# Design review: a minibinder against SlyX

The target is the SlyX protein from Planctomycetaceae.

Target sequence: MDPKAENVTQDQDSSLKRIVSLESLVTHLQYDLEQISKVVHNQQQKIDDLQRQIDLWAEQNESEGFDLPDPLQEKPPHY

Starting binder sequence: SLMKRIIRAAKKQDKIIAALEAVAAALQAATDGEEVERLGKRADRLLKAAKRISKSLDRNIRRYQRLQREARENGDPDLVDEDN

The two are predicted to dock like this:
Amino acid sequence: MDPKAENVTQDQDSSLKRIVSLESLVTHLQYDLEQISKVVHNQQQKIDDLQRQIDLWAEQNESEGFDLPDPLQEKPPHY
Amino acid sequence: SLMKRIIRAAKKQDKIIAALEAVAAALQAATDGEEVERLGKRADRLLKAAKRISKSLDRNIRRYQRLQREARENGDPDLVDEDN
């Protein structure tokens, strides 16, 4: 018999197992993708909000950059 | 696998977000110039890291979606999410 035909038979059996595994994997992948997409979307919203807070803080403090907590730092911290 | 890498990156992003929340709060309370400068540099580093991870997540999720779509349309078995 042609070795090619034997390989086809073994490949068919492996292909059937991969097809069944692929169907199960696709179902799990769709669920995981939906869950992770929700997590990542929420993370992006939090990062955008934090970026906005820090940018607002930086604008205020850069305008007062010359007024960094000033020579009182040279005083002994006795209270 | 690609999904495992996405999940790992998302977990790392959660830690970075928590650190950013802490830095933002500390910046609002700080009055010491050395502390403000240190916290500002830390916030900059954390934001840069968060942006890098966000780009990686976006790219890998889009790649995952493409692979999944191609597998459904063509029955392509060559890459079912980096078969392990």

All structures and outcomes here are computed predictions of binding, not measurements.

## The target helix from Leu50 back to Leu33

Round 1 changes binder glutamate 21 to phenylalanine. In the starting design, which is the first baseline, the glutamate lies against target Leu50. The change is predicted to destabilize the complex and is dropped. The variant cannot be placed reliably on the target, so there are no contacts to explain the loss.

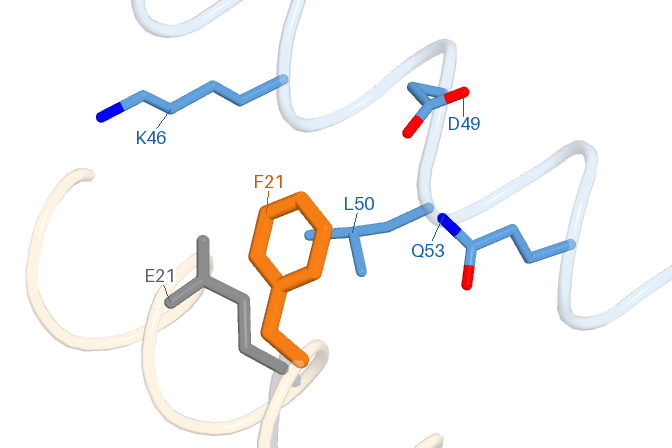
Glutamate 21 to phenylalanine, overlaid on the baseline pose, with the old side chain in gray, the new one in orange, and target Lys46, Asp49, Leu50 and Gln53 in blue. These views use one predicted model apiece and draw its polar contacts as dashes; the text counts only contacts that most of the models share.

Round 2 changes binder tyrosine 64 to glycine, removing a second-helix ring that rests on target Leu33. The predicted gain is large, and this becomes the baseline. Gly64 only grazes Leu33, but binder Gln68 and Arg72 now reach target Val26. The tyrosine, perhaps through its hydroxyl beside a nonpolar surface, may have kept this end of the helix from settling.

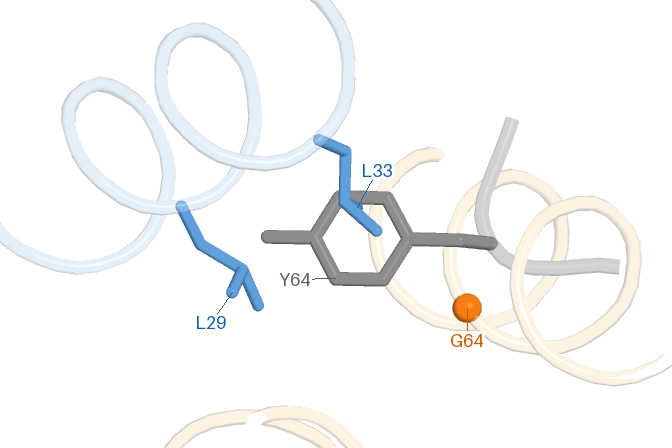
Tyrosine 64 to glycine, beside target Leu29 and Leu33.

Round 3 changes binder alanine 10 to glycine in the first helix, where the backbone hydrogen-bonds to target Gln43. The predicted effect is negative, so alanine stays. The bond survives, although binder Met3 loses contact with target Asp32. Glycine's flexibility probably makes this part of the helix less steady.

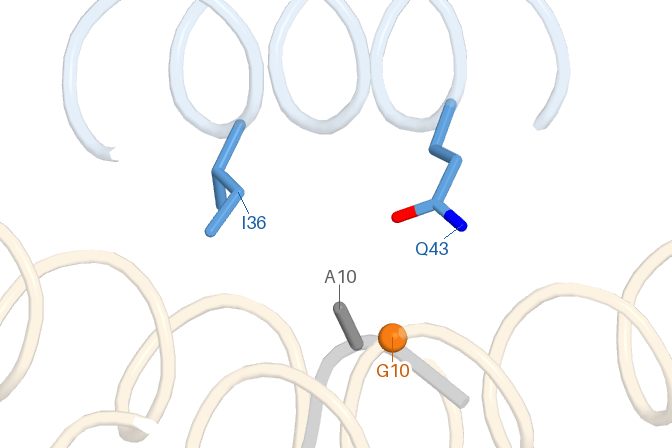
Alanine 10 to glycine, with target Ile36 and Gln43.

## The binder's second helix and its surroundings

Round 4 changes binder lysine 51 to tyrosine and proline 77 to isoleucine. In this baseline the lysine has no lasting partner, and the proline, in the third helix, just brushes target Leu22. Predicted stability is about the same, and neither change is kept. Tyr51 meets target Ile47 and hydrogen-bonds to Asp48 and Gln51, while Ile77 sits against Leu22. These added contacts bring no net benefit.

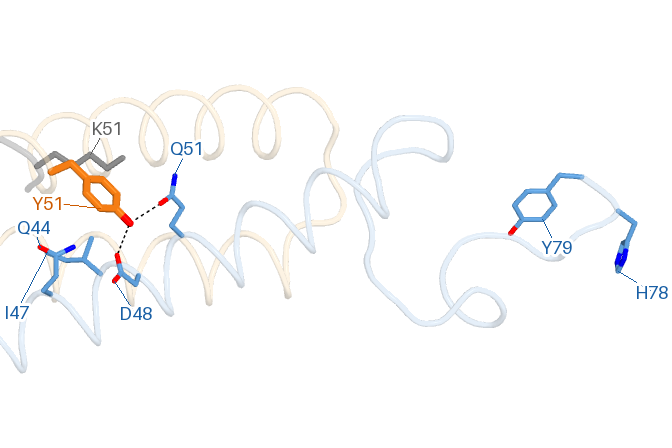
Lysine 51 to tyrosine, with target residues including Ile47, Asp48 and Gln51.

Round 5 changes binder glutamate 37 to valine and glutamine 68 to alanine. The glutamate touches target Pro71, and the glutamine lies against target Val26 and Gln30, hydrogen-bonding to the latter. The pair is predicted to stabilize the complex, and both enter the baseline. Val37 has no consistent partner, Ala68 still touches Gln30, and binder Met3 leaves target Asp32. Removing a charge or adding helix-favoring alanine could help, but neither change is tested alone.

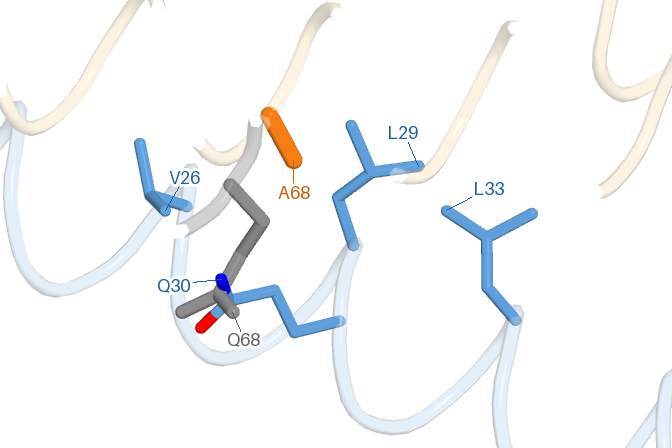
Glutamine 68 to alanine, among target Val26, Leu29, Gln30 and Leu33.

Round 6 changes binder leucine 47 to methionine, at a position resting on target Gln51. The predicted effect is neutral, and leucine stays. Methionine keeps that contact and adds target Leu50, while binder Ala43 loses target Ile54. The two nonpolar side chains appear to do much the same job.

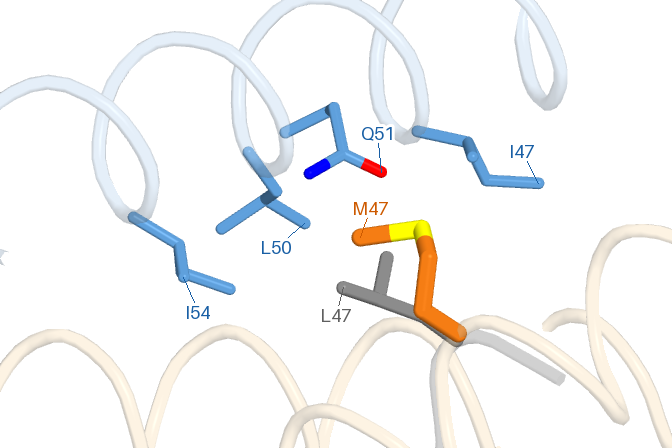
Leucine 47 to methionine, facing target Ile47, Leu50, Gln51 and Ile54.

Round 7 changes binder leucine 47 to serine, again opposite target Gln51. The result is a predicted loss, and the baseline stands. Serine hardly reaches Gln51, and binder Lys51 loses the hydrogen bond it makes to that residue in this baseline, though binder Met3 regains target Asp32. Together with methionine, this suggests that the position needs nonpolar bulk.

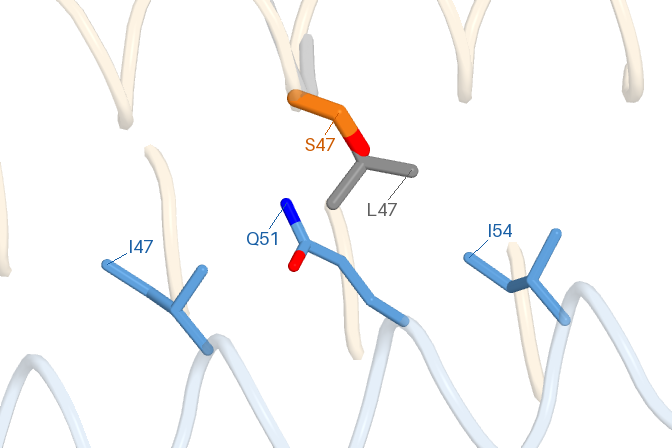
Leucine 47 to serine, facing target Ile47, Gln51 and Ile54.

Round 8 changes binder alanine 43 to phenylalanine and alanine 68 to valine. The alanines touch target Ile54 and Gln30, respectively. There is no clear predicted gain or loss, and neither is carried forward. The binder adopts a different pose, with Phe43 on target Leu29 and Leu33, and Val68 on target Gln53 and Leu68. The tie therefore says little about whether either residue fits the original site.

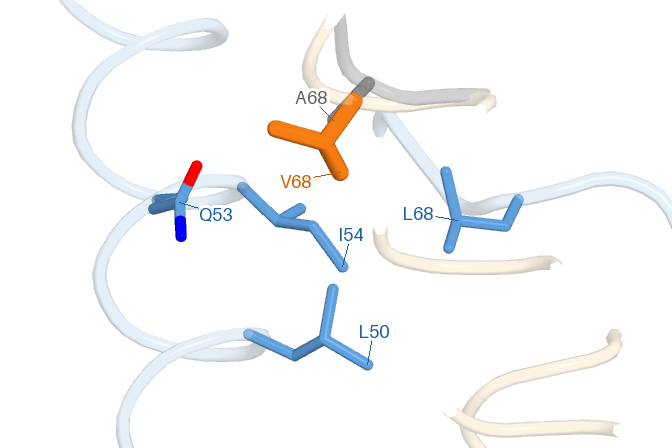
Alanine 68 to valine, with the old binder overlaid on the new pose near target Leu50, Gln53, Ile54 and Leu68.

## Target Gln43 and the surface around Leu33

Round 9 changes binder glutamine 13 to arginine. This first-helix glutamine lies against target Gln43 and Ile47. The change is predicted to destabilize the complex greatly and is rejected. Arginine keeps both contacts and hydrogen-bonds to target Gln43, Gln44 and the Val40 backbone. However, binder Asp14 loses its bond to target Gln43, as does binder Lys51 to target Gln51. Accommodating a long, charged side chain likely disrupts polar pairings worth more than the new ones.

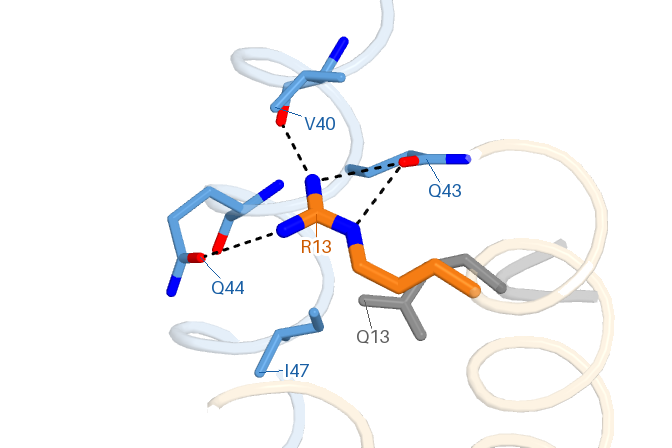
Glutamine 13 to arginine, among target Val40, Gln43, Gln44 and Ile47.

Round 10 changes binder aspartate 83 to leucine in the third helix, where the aspartate has no regular target contact. The predicted effect is positive, and leucine joins the baseline. It lies on target Leu29 and Leu33. Binder Val80 gains target Leu22 and Leu25, and binder Asn84 gains Leu29, while binder Pro77 leaves Leu22. Replacing a carboxylate with a hydrocarbon plausibly lets the binder's tail cover this leucine-rich surface.

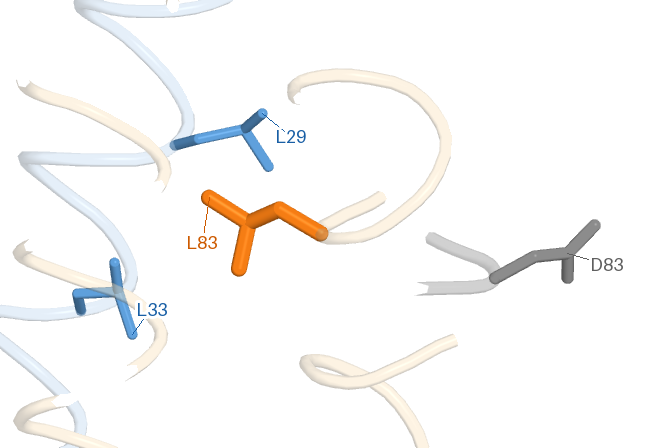
Aspartate 83 to leucine, with the old binder overlaid on the new pose beside target Leu29 and Leu33.

Round 11 changes binder isoleucine 61 to tryptophan, at a second-helix position touching target Ile36, Ser37 and Val40. Predicted stability holds level, and isoleucine is retained. Tryptophan contacts target Leu33 and Ser37 and hydrogen-bonds to the Leu33 backbone. Binder Leu83 loses Leu33 while binder Met3 gains target Asp32, so the ring seems mostly to redistribute contacts.

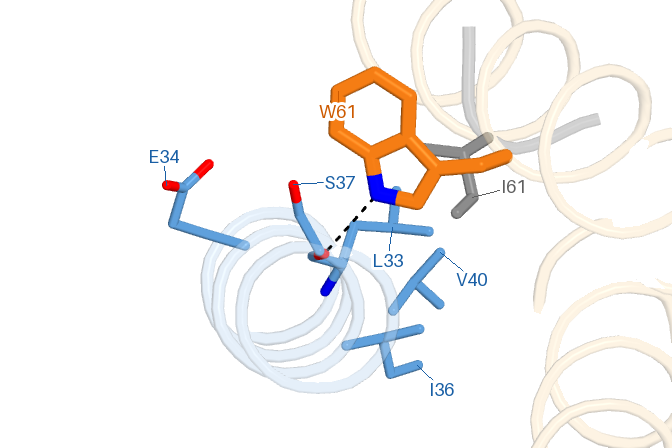
Isoleucine 61 to tryptophan, with target Leu33, Glu34, Ile36, Ser37 and Val40.

Round 12 changes binder glycine 64 to phenylalanine, where the glycine only skims target Leu33. The predicted effect is neutral, and glycine stays. The ring covers target Leu29 and Leu33. Binder Met3 and Ile7 take over target Ile36 from binder Ile6 and Ile61. Since a ring is tolerated here, size alone is unlikely to explain tyrosine's poorer showing. Its hydroxyl may matter, though the baseline has also changed since then.

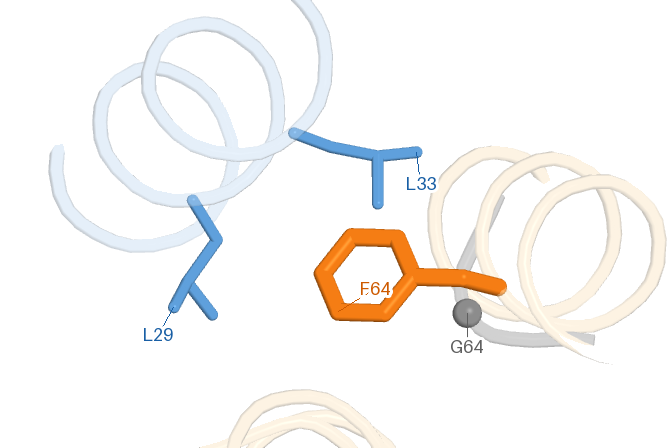
Glycine 64 to phenylalanine, beside target Leu29 and Leu33.

## The outer patches and the polar center

Round 13 changes binder alanine 24 to leucine and leucine 27 to proline, both in the first helix. The alanine lightly touches target Leu50, Gln53 and Ile54, while the leucine rests on target Trp57 and hydrogen-bonds to it through the backbone. Predicted binding is essentially unchanged, and neither is kept. Leu24 engages Gln53 and Ile54, but Pro27 lets go of Trp57. Other new contacts, including binder Leu39 on Trp57, may compensate.

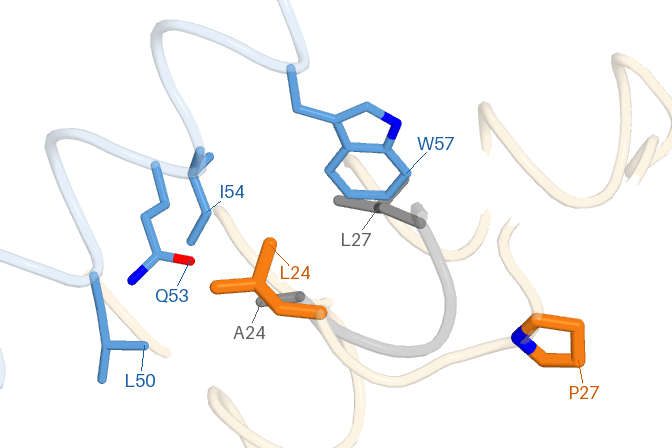
Alanine 24 to leucine and leucine 27 to proline, with target Leu50, Gln53, Ile54 and Trp57.

Round 14 changes binder leucine 83 to isoleucine, where the leucine spans target Leu29 and Leu33. The complex is predicted to be about as stable, so leucine remains. Isoleucine holds only Leu29, binder Ala68 loses target Gln30, and binder Val80 loses target Leu22. Nonpolar character seems to count for more here than exact shape.

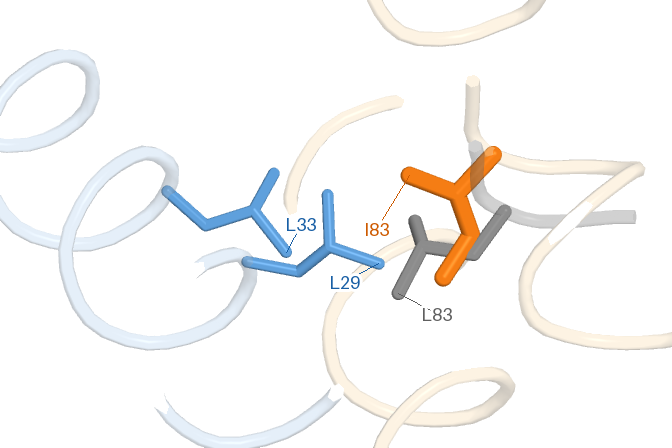
Leucine 83 to isoleucine, beside target Leu29 and Leu33.

Round 15 changes binder glutamine 13 to serine, shortening the side chain that meets target Gln43 and Ile47. The predicted effect is neutral, and glutamine stays. Serine hydrogen-bonds to Gln43, binder Asp58 bonds to target Gln44, and binder Leu20 and Leu47 reach target Leu50 and Ile54, respectively. The position appears to accept a small, uncharged polar residue far more readily than arginine.

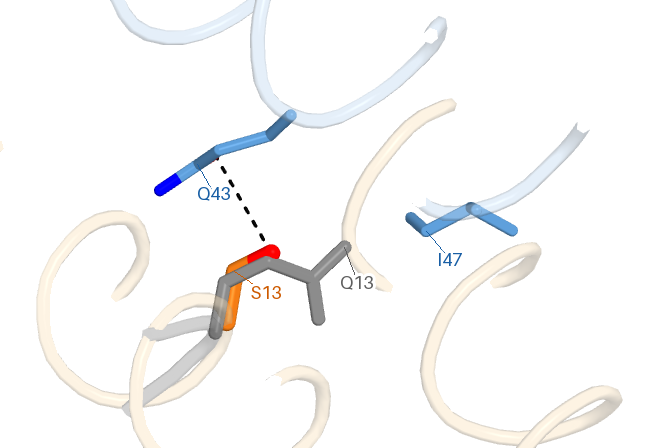
Glutamine 13 to serine, with target Gln43 and Ile47.

Round 16 changes binder alanine 24 to leucine on its own, at the fringe of target Leu50, Gln53 and Ile54. No real gain or loss is predicted, and the baseline holds. Leucine again settles on Gln53 and Ile54, while binder Ala43 loses Ile54, so one contact may simply replace another.

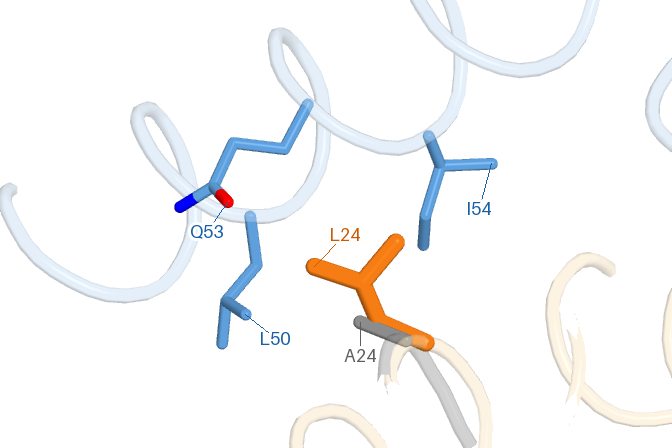
Alanine 24 to leucine, facing target Leu50, Gln53 and Ile54.

## The second helix against target Ile54, Gln30 and Leu33

Round 17 changes binder alanine 43 to tyrosine, where the methyl group touches target Ile54. This is predicted to destabilize the complex, and alanine stays. The pose changes, with tyrosine lying on target Leu29 and hydrogen-bonding to its backbone. Both variants with a ring at this position move the binder, which suggests that the original pose has little room there.

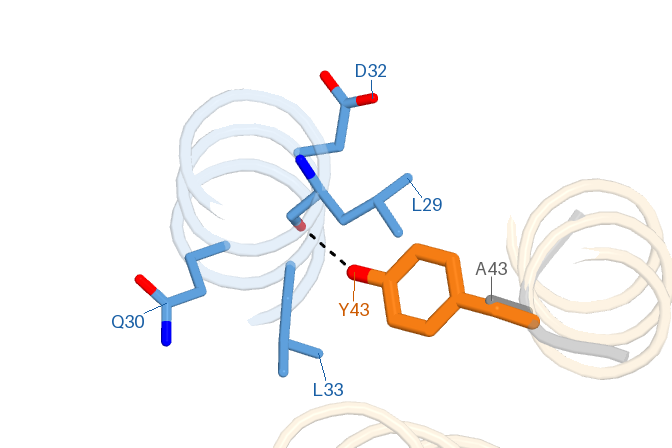
Alanine 43 to tyrosine, with the old binder overlaid on the new pose near target Leu29, Gln30, Asp32 and Leu33.

Round 18 changes binder alanine 68 to threonine, at its contact with target Gln30. Predicted stability is similar, and the change is not adopted. Threonine keeps the contact and binder Asp58 bonds to target Gln44, but binder Leu83 and Asn84 lose target Leu33 and Leu29, respectively. These shifts may offset each other.

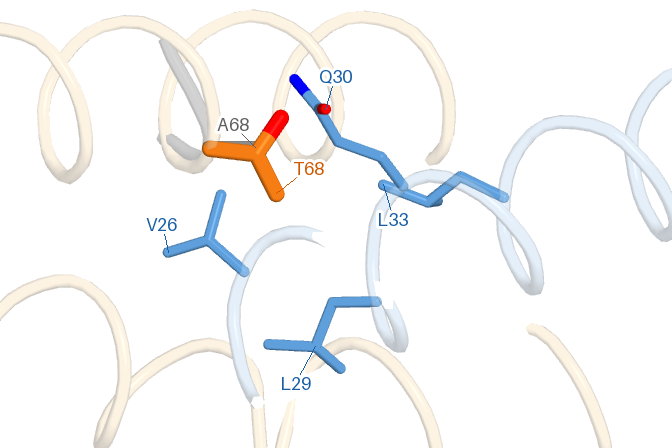
Alanine 68 to threonine, with the old binder overlaid on the new pose near target Val26, Leu29, Gln30 and Leu33.

Round 19 changes binder glutamine 65 to threonine, where the glutamine leans on target Leu33. The predicted effect is neutral, and glutamine is retained. Threonine scarcely reaches Leu33, and binder Ala43 loses target Ile54, suggesting that neither contact is essential.

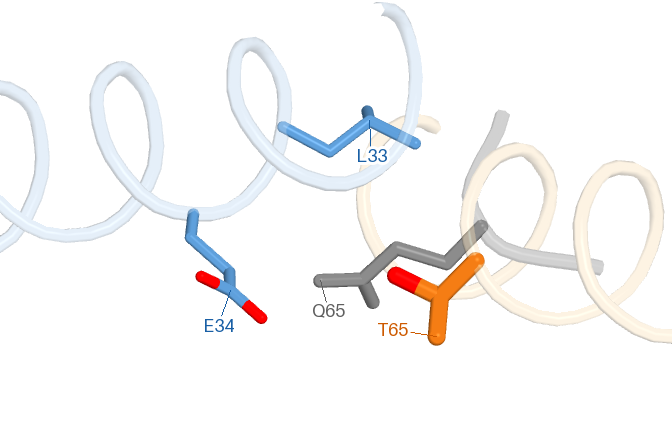
Glutamine 65 to threonine, beside target Leu33 and Glu34.

## The whole interface

The best design is the baseline set in round 10, with a large predicted gain over the start. It carries tyrosine 64 to glycine, glutamate 37 to valine, glutamine 68 to alanine and aspartate 83 to leucine.

Final binder sequence: SLMKRIIRAAKKQDKIIAALEAVAAALQAATDGEEVVRLGKRADRLLKAAKRISKSLDRNIRRGQRLAREARENGDPDLVDELN

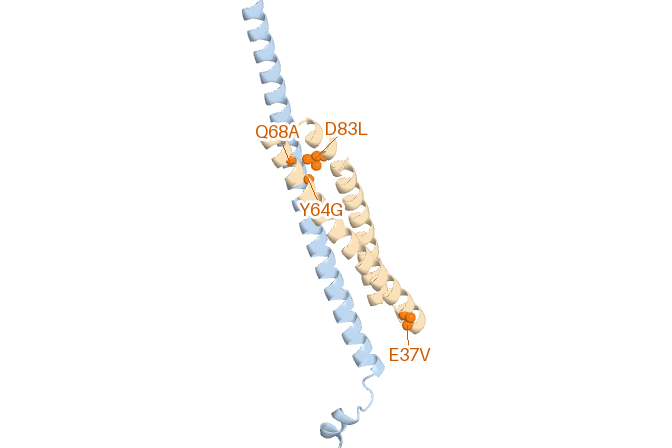
The final complex, with the target in pale blue, the binder in pale orange, and side chains that differ from the start as orange spheres.

The predictions favor a binder that follows the target helix from Leu22 to Trp57, an interface modelled with confidence in the final design. At the leucine-rich end, binder Val80 and Leu83 cover target Leu22, Leu25, Leu29 and Leu33, and position 83 does best with leucine or isoleucine. Nearby, binder Arg72 forms a salt bridge with target Glu23 and hydrogen-bonds to target Thr27 and Gln30, although it is never varied. Binder position 64 accepts glycine or phenylalanine, and position 68 alanine or threonine.

In the center, binder Ile6, Leu57 and Ile61 cover target Ile36 and Val40, while binder Ala10, Gln13, Asp14 and Ile17 surround target Gln43. The predictions favor helix-supporting alanine at 10 and an uncharged polar residue at 13. Farther along, they favor leucine or methionine at binder position 47 and a small residue at 43 to preserve the pose, with binder Leu27 and Val36 lying against target Trp57.

The predictions argue most strongly against arginine at binder position 13 and tyrosine at 64, and also against glycine at 10, phenylalanine at 21, tyrosine at 43 and serine at 47. They reward covering the target's leucines while leaving the central hydrogen bonds intact, and give little for extra contacts alone.